Client: The target is ribosome-binding factor A, from bacteria.
Target sequence: MGGKIERRQKKLESLIRKEIEDVIRREVSDPRIIFFTITSVKISPDLRHVKVMISFMGSEEEKRIAFEGIKSAEKYIQNRLAKRLSIKYMPSVEFLLDERKEYRIEEILKEIRDERDKKKDS
Starting nanobody, numbered sequentially from its first residue: QVQLQESGGGLVQAGGSLRLSCTTSGLTSSIRSISWFRQAPGEEREFVGAIRLKIDYRDYADSVKGRFTISRDNAKNTFYLQMNSLKTEDTAVYYCAAYVKQPDAPNGYYNYWGQGTQVTVSS

Backbone model:
Amino acid sequence: MGGKIERRQKKLESLIRKEIEDVIRREVSDPRIIFFTITSVKISPDLRHVKVMISFMGSEEEKRIAFEGIKSAEKYIQNRLAKRLSIKYMPSVEFLLDERKEYRIEEILKEIRDERDKKKDS
Amino acid sequence: QVQLQESGGGLVQAGGSLRLSCTTSGLTSSIRSISWFRQAPGEEREFVGAIRLKIDYRDYADSVKGRFTISRDNAKNTFYLQMNSLKTEDTAVYYCAAYVKQPDAPNGYYNYWGQGTQVTVSS
């Protein structure tokens, strides 16, 4: 019983992750949120609540503004997920901002800084 | 305070190519990214591709990767969407959009949209 429920949770988490990315790309036309990453999806054991961690490229201010865009679309995204997932009761969806390092932009900025330091030495 | 004008749409046969232009004016130095979206009849407007200007980073929808390329001509304040190997499902109105941080406005982040240009791909 416990193993069956845990496998269902992981399967649903994987489906939700895939469908959220697709909904944002295909149905949310907001230039603020183009450069995003879904970093984790966790569903409660009773399958009633989903927490979605998301990160964005940019400054801290740009990340907060992009997150505001996600929050304003949160209900829309939840409704679209319900239609795509064919489940009787769609769990509540809550987006949370992942404030850990944005791997793509911080890596690129580090490379740019390293190139500038090299040019200064030459 | 950023204006965008798309051009270059038209009718093309499947397998053909088109290049769309997005000419920007106004506070163009404040543009953070330029993006392309498209909308087919009866569908939502969907992401096609975008460029983040400061770091010259490009991303594309999976459906167009390898076929579409974004480029720019800074002297003309113009961004291009090169569309190769076109398919009938690429038929849509194509929009460019700018994400802008206005320098004199605290928290002044704005989206500006062009009027759109029709692309029709026939079989």
Everything said here about structure and binding is a structure prediction model's expectation, not a measurement, and real binding may differ. The first mutant is A97I, in CDR3. What does A97 do, and what happens when it grows?

Consultant: A97 makes only slight contact with the target's P31, in a loop. The mutation is strongly disfavored by the calculation, so the starting design stays the running best. With I97 the model reaches no reliable placement of the nanobody, so there are no new contacts to describe. The old contact is too small to explain so large a drop; the extra bulk of isoleucine may be poorly tolerated here.

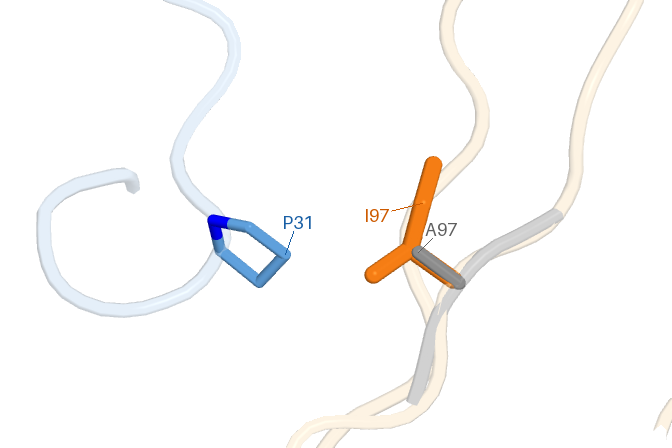
Close-up of A97I on the earlier design's pose, with the old side chain in gray, the new one in orange and the target's P31 in blue. In every panel, a dashed line is a polar contact in that particular model; the text goes by what most predictions agree on, which may be fewer bonds.

Client: Next is a double mutant, R52M+Y99N. R52 is in CDR2 and Y99 in CDR3. What are they touching?

Consultant: R52 lies against the target's F35 and M57 and forms a salt bridge with its E62, a helix residue. Y99 rests on the target's R32. This mutant is much less likely to bind, by the model, and is not carried forward. Neither new side chain gets a dependable set of contacts. Methionine is nonpolar and cannot pair with E62, which may be part of the problem, but the two mutations came together and their effects cannot be separated.

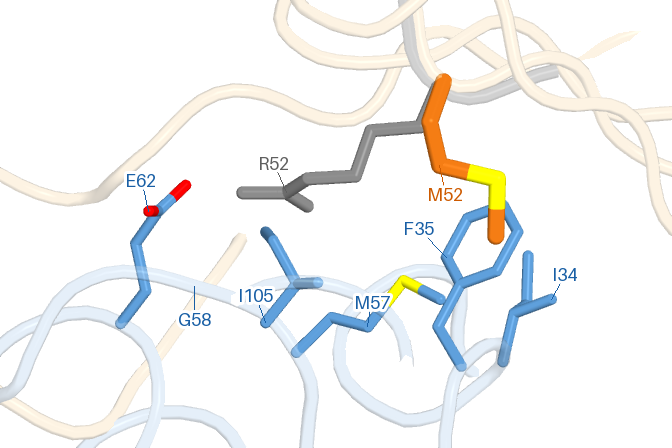
Close-up of R52M on the earlier design's pose, with the target's I34, F35, M57, G58, E62 and I105.

Client: Then take position 52 alone: R52I. The arginine still has F35 and M57 beside it and E62 to pair with. Is isoleucine enough?

Consultant: No: R52I on its own is strongly disfavored by the calculation, and the running best is unchanged. The model offers no pose worth reading for I52. Isoleucine could in principle suit F35 and M57, but it carries no charge to answer E62. Since this is a single mutation, the drop belongs to position 52, and the lost charge is the likeliest reason.

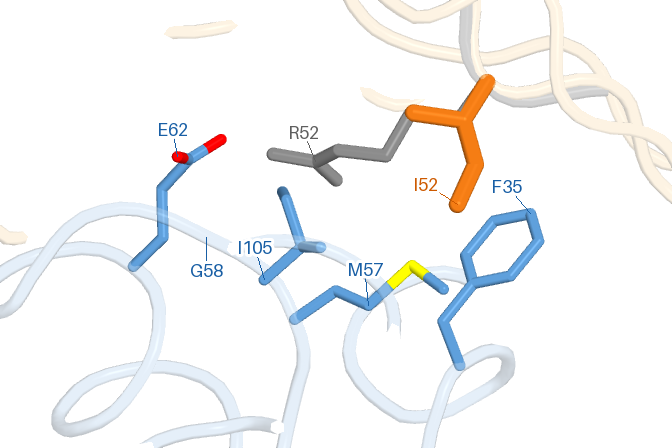
Close-up of R52I on the earlier design's pose, with the target's F35, M57, G58, E62 and I105.

Client: Now two CDR3 positions, N107R+N111Y. What do the asparagines do?

Consultant: N107 only grazes the target's E61. N111 does more: it hydrogen-bonds to D30 and sits against P31, both in a target loop. The pair is far less likely to bind, by the model, so it is set aside. No firm contacts emerge for R107 or Y111. An arginine near E61 looks reasonable on charge alone, so the larger tyrosine in place of the compact, polar N111 may be the costlier change, though nothing here isolates it.

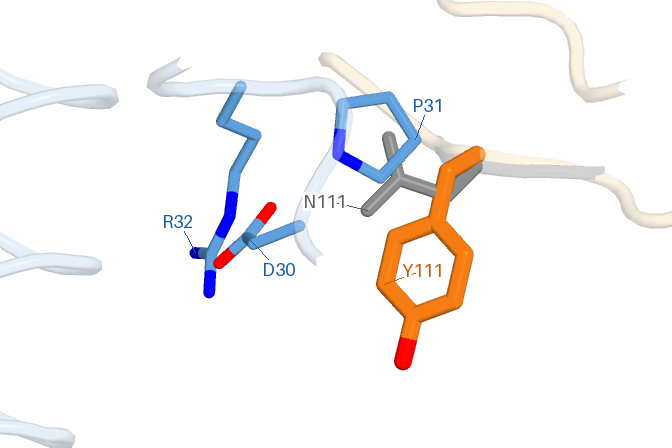
Close-up of N111Y on the earlier design's pose, with the target's D30, P31 and R32.

Client: The next mutant is Y57Q+Y109W, one mutation in CDR2 and one in CDR3. Both tyrosines look busy.

Consultant: They are. Y57 covers F35 and M57 of the target and hydrogen-bonds to its R104. Y109 lies on the helix residues E61, E62 and I65. The calculation strongly disfavors the double mutant, and the running best stands. Neither Q57 nor W109 is placed with any confidence. Glutamine is polar but lacks the aromatic ring that Y57 sets against F35 and M57, a plausible loss; W109 keeps an aromatic ring, but its own effect is hidden by the pairing.

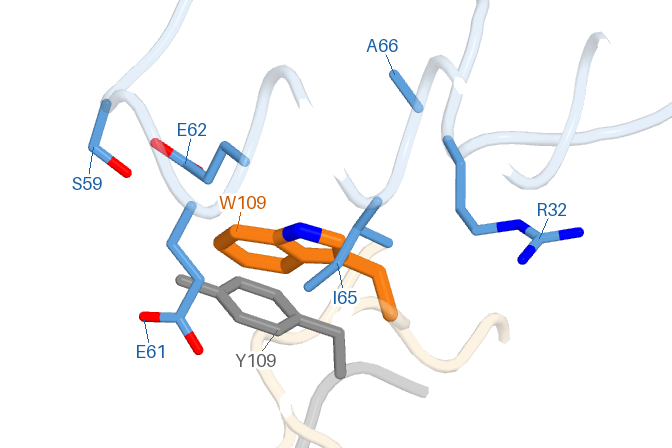
Close-up of Y109W on the earlier design's pose, with the target's R32, S59, E61, E62, I65 and A66.

Client: Staying in CDR2, the next is Y57A+D59P. Y57 has the contacts you just gave. What about D59?

Consultant: D59 forms a salt bridge with the target's R25, on a helix. As for the outcome, this mutant is much less likely to bind, by the model, and is dropped. The prediction gives no settled interface for A57 or P59. The likely reason is that alanine removes the ring while proline removes the negative charge facing R25, but the shares of the two cannot be told apart.

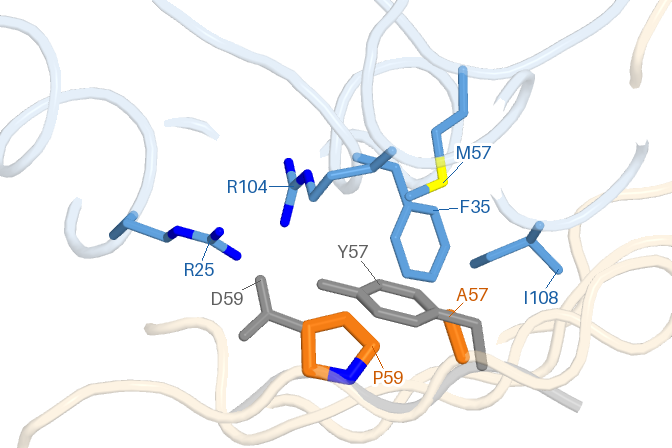
Close-up of Y57A and D59P on the earlier design's pose, with the target's R25, F35, M57, R104 and I108.

Client: Two prolines next: S35P in CDR1 and Y57P in CDR2.

Consultant: S35 has only glancing contact with the target's P31 and I34, while Y57 has its packing on F35 and M57 and its hydrogen bond to R104. Strongly disfavored by the calculation, the pair leaves the running best in place. Again the model commits to no binding arrangement. Proline lacks the aromatic ring of Y57 and also stiffens the backbone, so either position could be responsible.

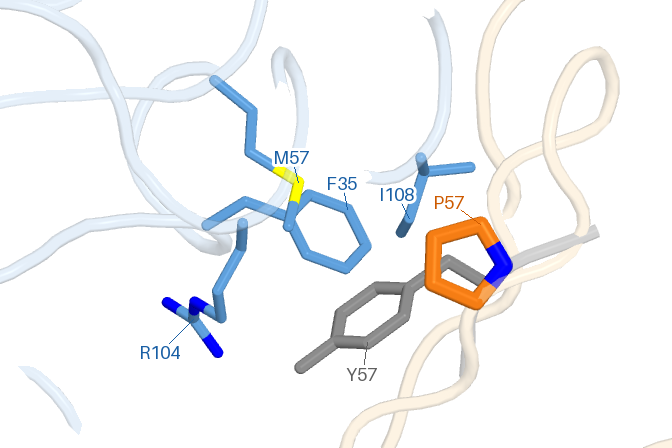
Close-up of Y57P on the earlier design's pose, with the target's F35, M57, R104 and I108.

Client: In CDR3, consider Y99H+K101V. Y99 rests on R32 of the target. Does K101 matter?

Consultant: K101 comes only marginally close to the target's E61. Even so, the mutant is far less likely to bind, by the model, and is not kept. Neither H99 nor V101 has contacts that can be trusted. Valine gives up a positive charge near an acidic residue, which may count against it, but the weak starting contact does not account for a drop this large.

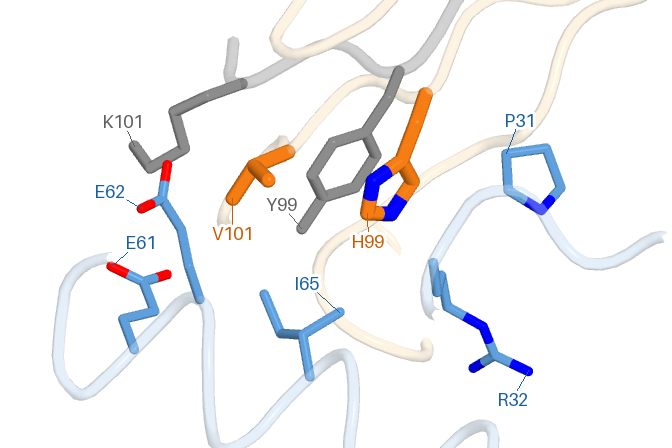
Close-up of Y99H and K101V, with the target's P31, R32, E61, E62 and I65.

Client: What about R32S+A50R, which takes an arginine out of CDR1 and puts one into CDR2?

Consultant: The nanobody's R32 forms a salt bridge with the target's E62, and A50 packs on I34 and F35. The swap is strongly disfavored by the calculation; the running best does not change. No convincing pose comes back for S32 or R50. Probably the small, nonpolar A50 suits its two greasy neighbors better than a long, charged side chain does, but losing R32's charge could contribute as well.

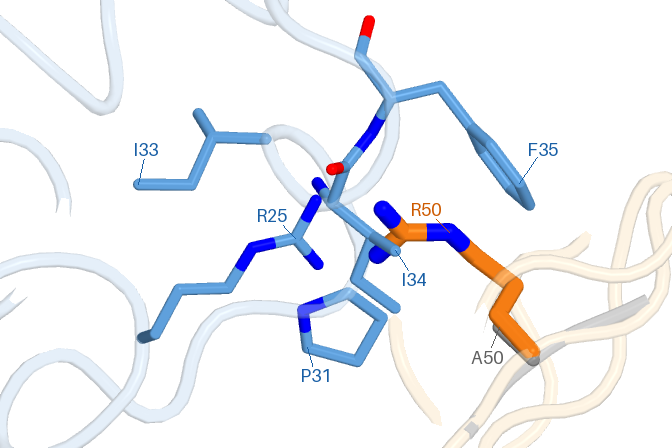
Close-up of A50R on the earlier design's pose, with the target's R25, P31, I33, I34 and F35.

Client: Back to CDR3 with Y99W+Y109R. An arginine at 109 would face E61 and E62, so the charges look attractive.

Consultant: They do on paper, because Y109 touches both glutamates as well as I65, while Y99 lies on the target's R32. Yet this mutant is much less likely to bind, by the model, and goes no further. The new residues have no well-defined contacts. One inference is that the aromatic surface at 109, which also meets I65, is worth more than an added charge; W99 arrived at the same time, so this stays tentative.

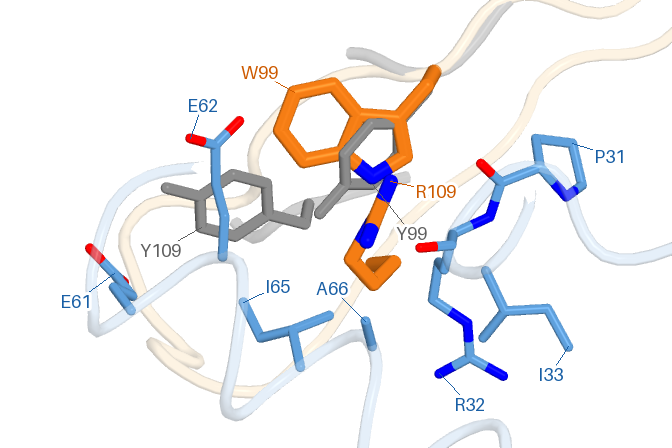
Close-up of Y99W and Y109R on the earlier design's pose, with the target's P31, R32, I33, E61, E62, I65 and A66.

Client: Next, A50P+R52D in CDR2. A50 meets I34 and F35, and R52 meets F35, M57 and E62.

Consultant: The calculation disfavors this pair strongly, and the running best holds. The model cannot place P50 or D52 dependably. R52D reverses the charge, so an aspartate would probably repel E62 where the arginine paired with it. That agrees with the result for R52I alone, though A50P may add its own cost.

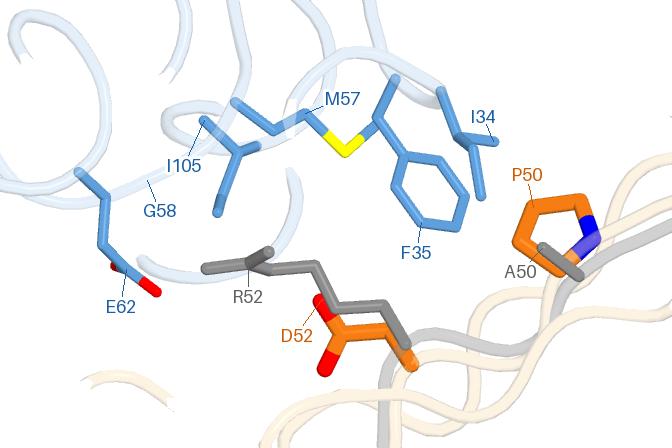
Close-up of A50P and R52D on the earlier design's pose, with the target's I34, F35, M57, G58, E62 and I105.

Client: And S33F+D59F, bringing a phenylalanine into CDR1 and another into CDR2?

Consultant: S33 just reaches the target's P31 and F35; D59 holds its salt bridge with R25. By the model, the double mutant is far less likely to bind, and it is discarded. Nothing definite can be said about where either phenylalanine lands. The likely loss is D59's charge, since phenylalanine cannot pair with R25, but the added bulk at 33 is not ruled out.

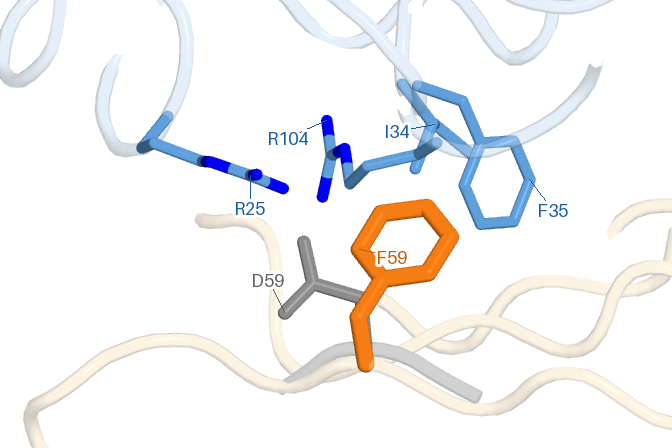
Close-up of D59F on the earlier design's pose, with the target's R25, I34, F35 and R104.

Client: Now D56G, a single mutation in CDR2. Does D56 touch anything?

Consultant: It has no lasting contact with the target. The mutation is favored by the calculation, a plain improvement, and D56G becomes the running best. G56 makes no steady contact either, so the interface does not explain the gain. Glycine removes a negative charge and loosens the backbone, and either might help indirectly.

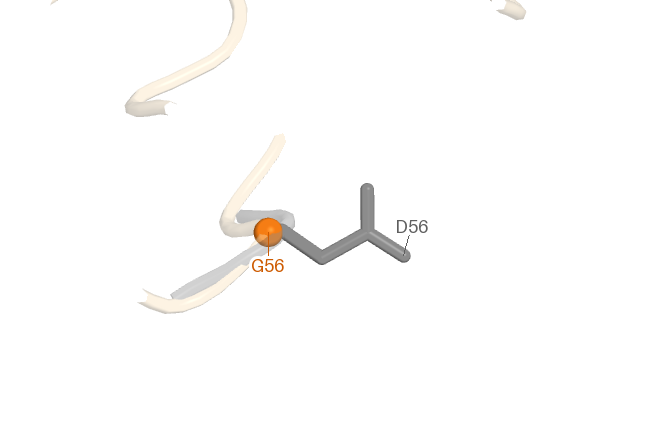
Close-up of D56G, with no target residue near enough to be drawn.

Client: On that new background, the mutant is S33T+Y109W. What do the old residues touch now?

Consultant: S33 now packs on the target's F35, and Y109 still covers E61, E62 and I65. This one is strongly disfavored by the calculation, so D56G remains the running best. T33 and W109 are left without a reliable pose. Both mutations are modest, adding a methyl group and a larger aromatic system, and the earlier contacts do not show which one does the harm.

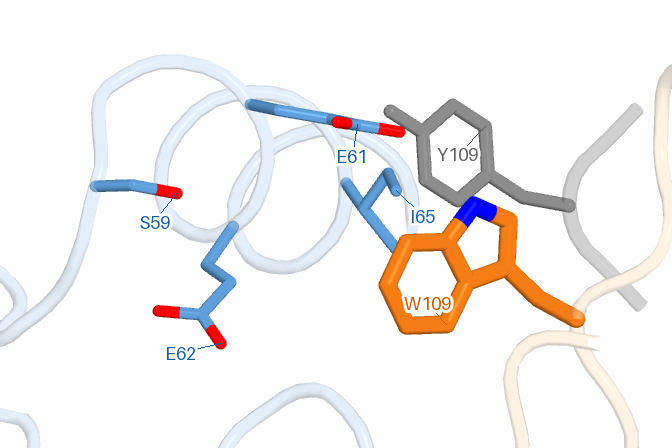
Close-up of Y109W, with the target's S59, E61, E62 and I65.

Client: Return to positions 52 and 99 with R52K+Y99L. R52 has F35, M57 and the E62 salt bridge; Y99 has R32.

Consultant: The pair is more likely to bind, by the model, a plain gain, and it is carried forward with D56G. K52 keeps the packing on F35 and M57 and the salt bridge with E62, and L99 still rests on R32. Lysine presumably succeeds where methionine, isoleucine and aspartate did not because it retains the positive charge. The contacts are the same in kind, so they do not say where the improvement comes from.

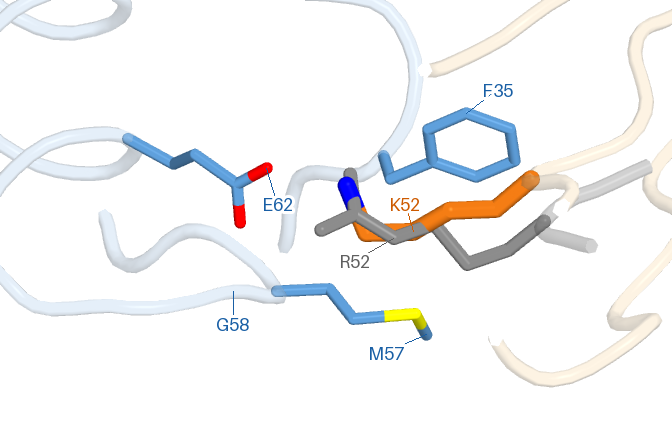
Close-up of R52K, with the target's F35, M57, G58 and E62.

Client: On top of that comes D104S+Y109W, both in CDR3. W109 has already appeared in two mutants.

Consultant: D104 has no steady contact with the target, and Y109 lies on E61, E62 and I65. This time the mutant is favored by the calculation, again plainly, and becomes the running best. S104 stays clear of the target, and W109 covers the same three residues as the tyrosine. L99 now also packs on I65, while I55 loses its contact with M57. The broader aromatic surface of tryptophan may help, but D104S came with it and deserves equal suspicion. The two earlier failures with W109 had other partners and other backgrounds, so they do not condemn the tryptophan itself.

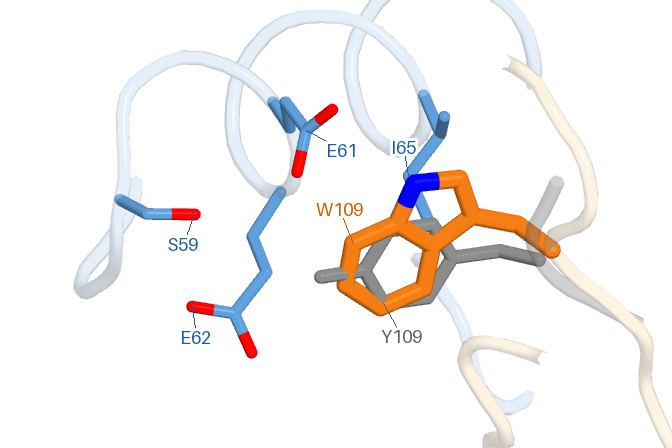
Close-up of Y109W, with the target's S59, E61, E62 and I65.

Client: So which design ends up best?

Consultant: That last one, carrying D56G, R52K, Y99L, D104S and Y109W together. It is predicted to be far better than the start, with a confidently modelled interface.
Final nanobody: QVQLQESGGGLVQAGGSLRLSCTTSGLTSSIRSISWFRQAPGEEREFVGAIKLKIGYRDYADSVKGRFTISRDNAKNTFYLQMNSLKTEDTAVYYCAALVKQPSAPNGWYNYWGQGTQVTVSS

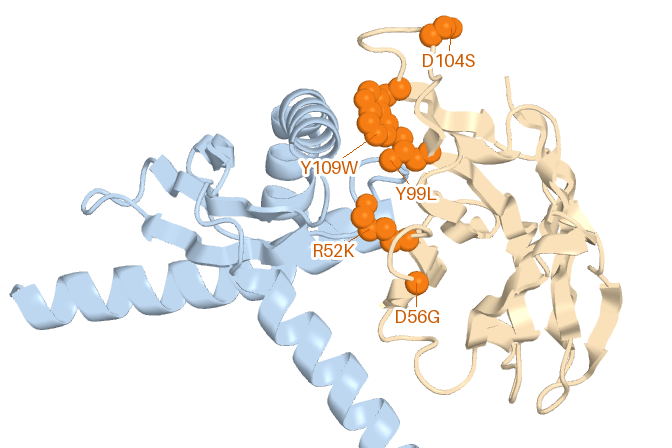
The whole final complex, with the target in pale blue, the nanobody in pale orange and the side chains that differ from the start as orange spheres.

Client: What, then, does this target want from a binder?

Consultant: The predictions favor a positive charge at 52, facing E62 and resting on F35 and M57. Arginine and lysine both serve, and the loss with R52I alone is the clearest evidence. At 109 they favor an aromatic residue over E61, E62 and I65; arginine there failed, though in company.

The other lessons are less certain, because they rest on paired mutations. Keep an aromatic side chain at 57 against F35 and M57, a negative charge at 59 for R25, a small nonpolar residue at 50 beside I34 and F35, and the compact, polar N111 by D30 and P31. At 99, leucine sits in the best design, whereas asparagine, histidine and tryptophan appeared only in failed pairs. The unmutated framework also contributes, with E46 pairing with R26 and F47 packing on R25 and I34.

Avoid enlarging A97, removing or reversing the charge at 52, and putting proline into CDR2 at 50, 57 or 59, where every attempt failed alongside another change. Finally, positions that never touch the target can still matter: D56G alone is predicted to help, for reasons the contacts do not reveal.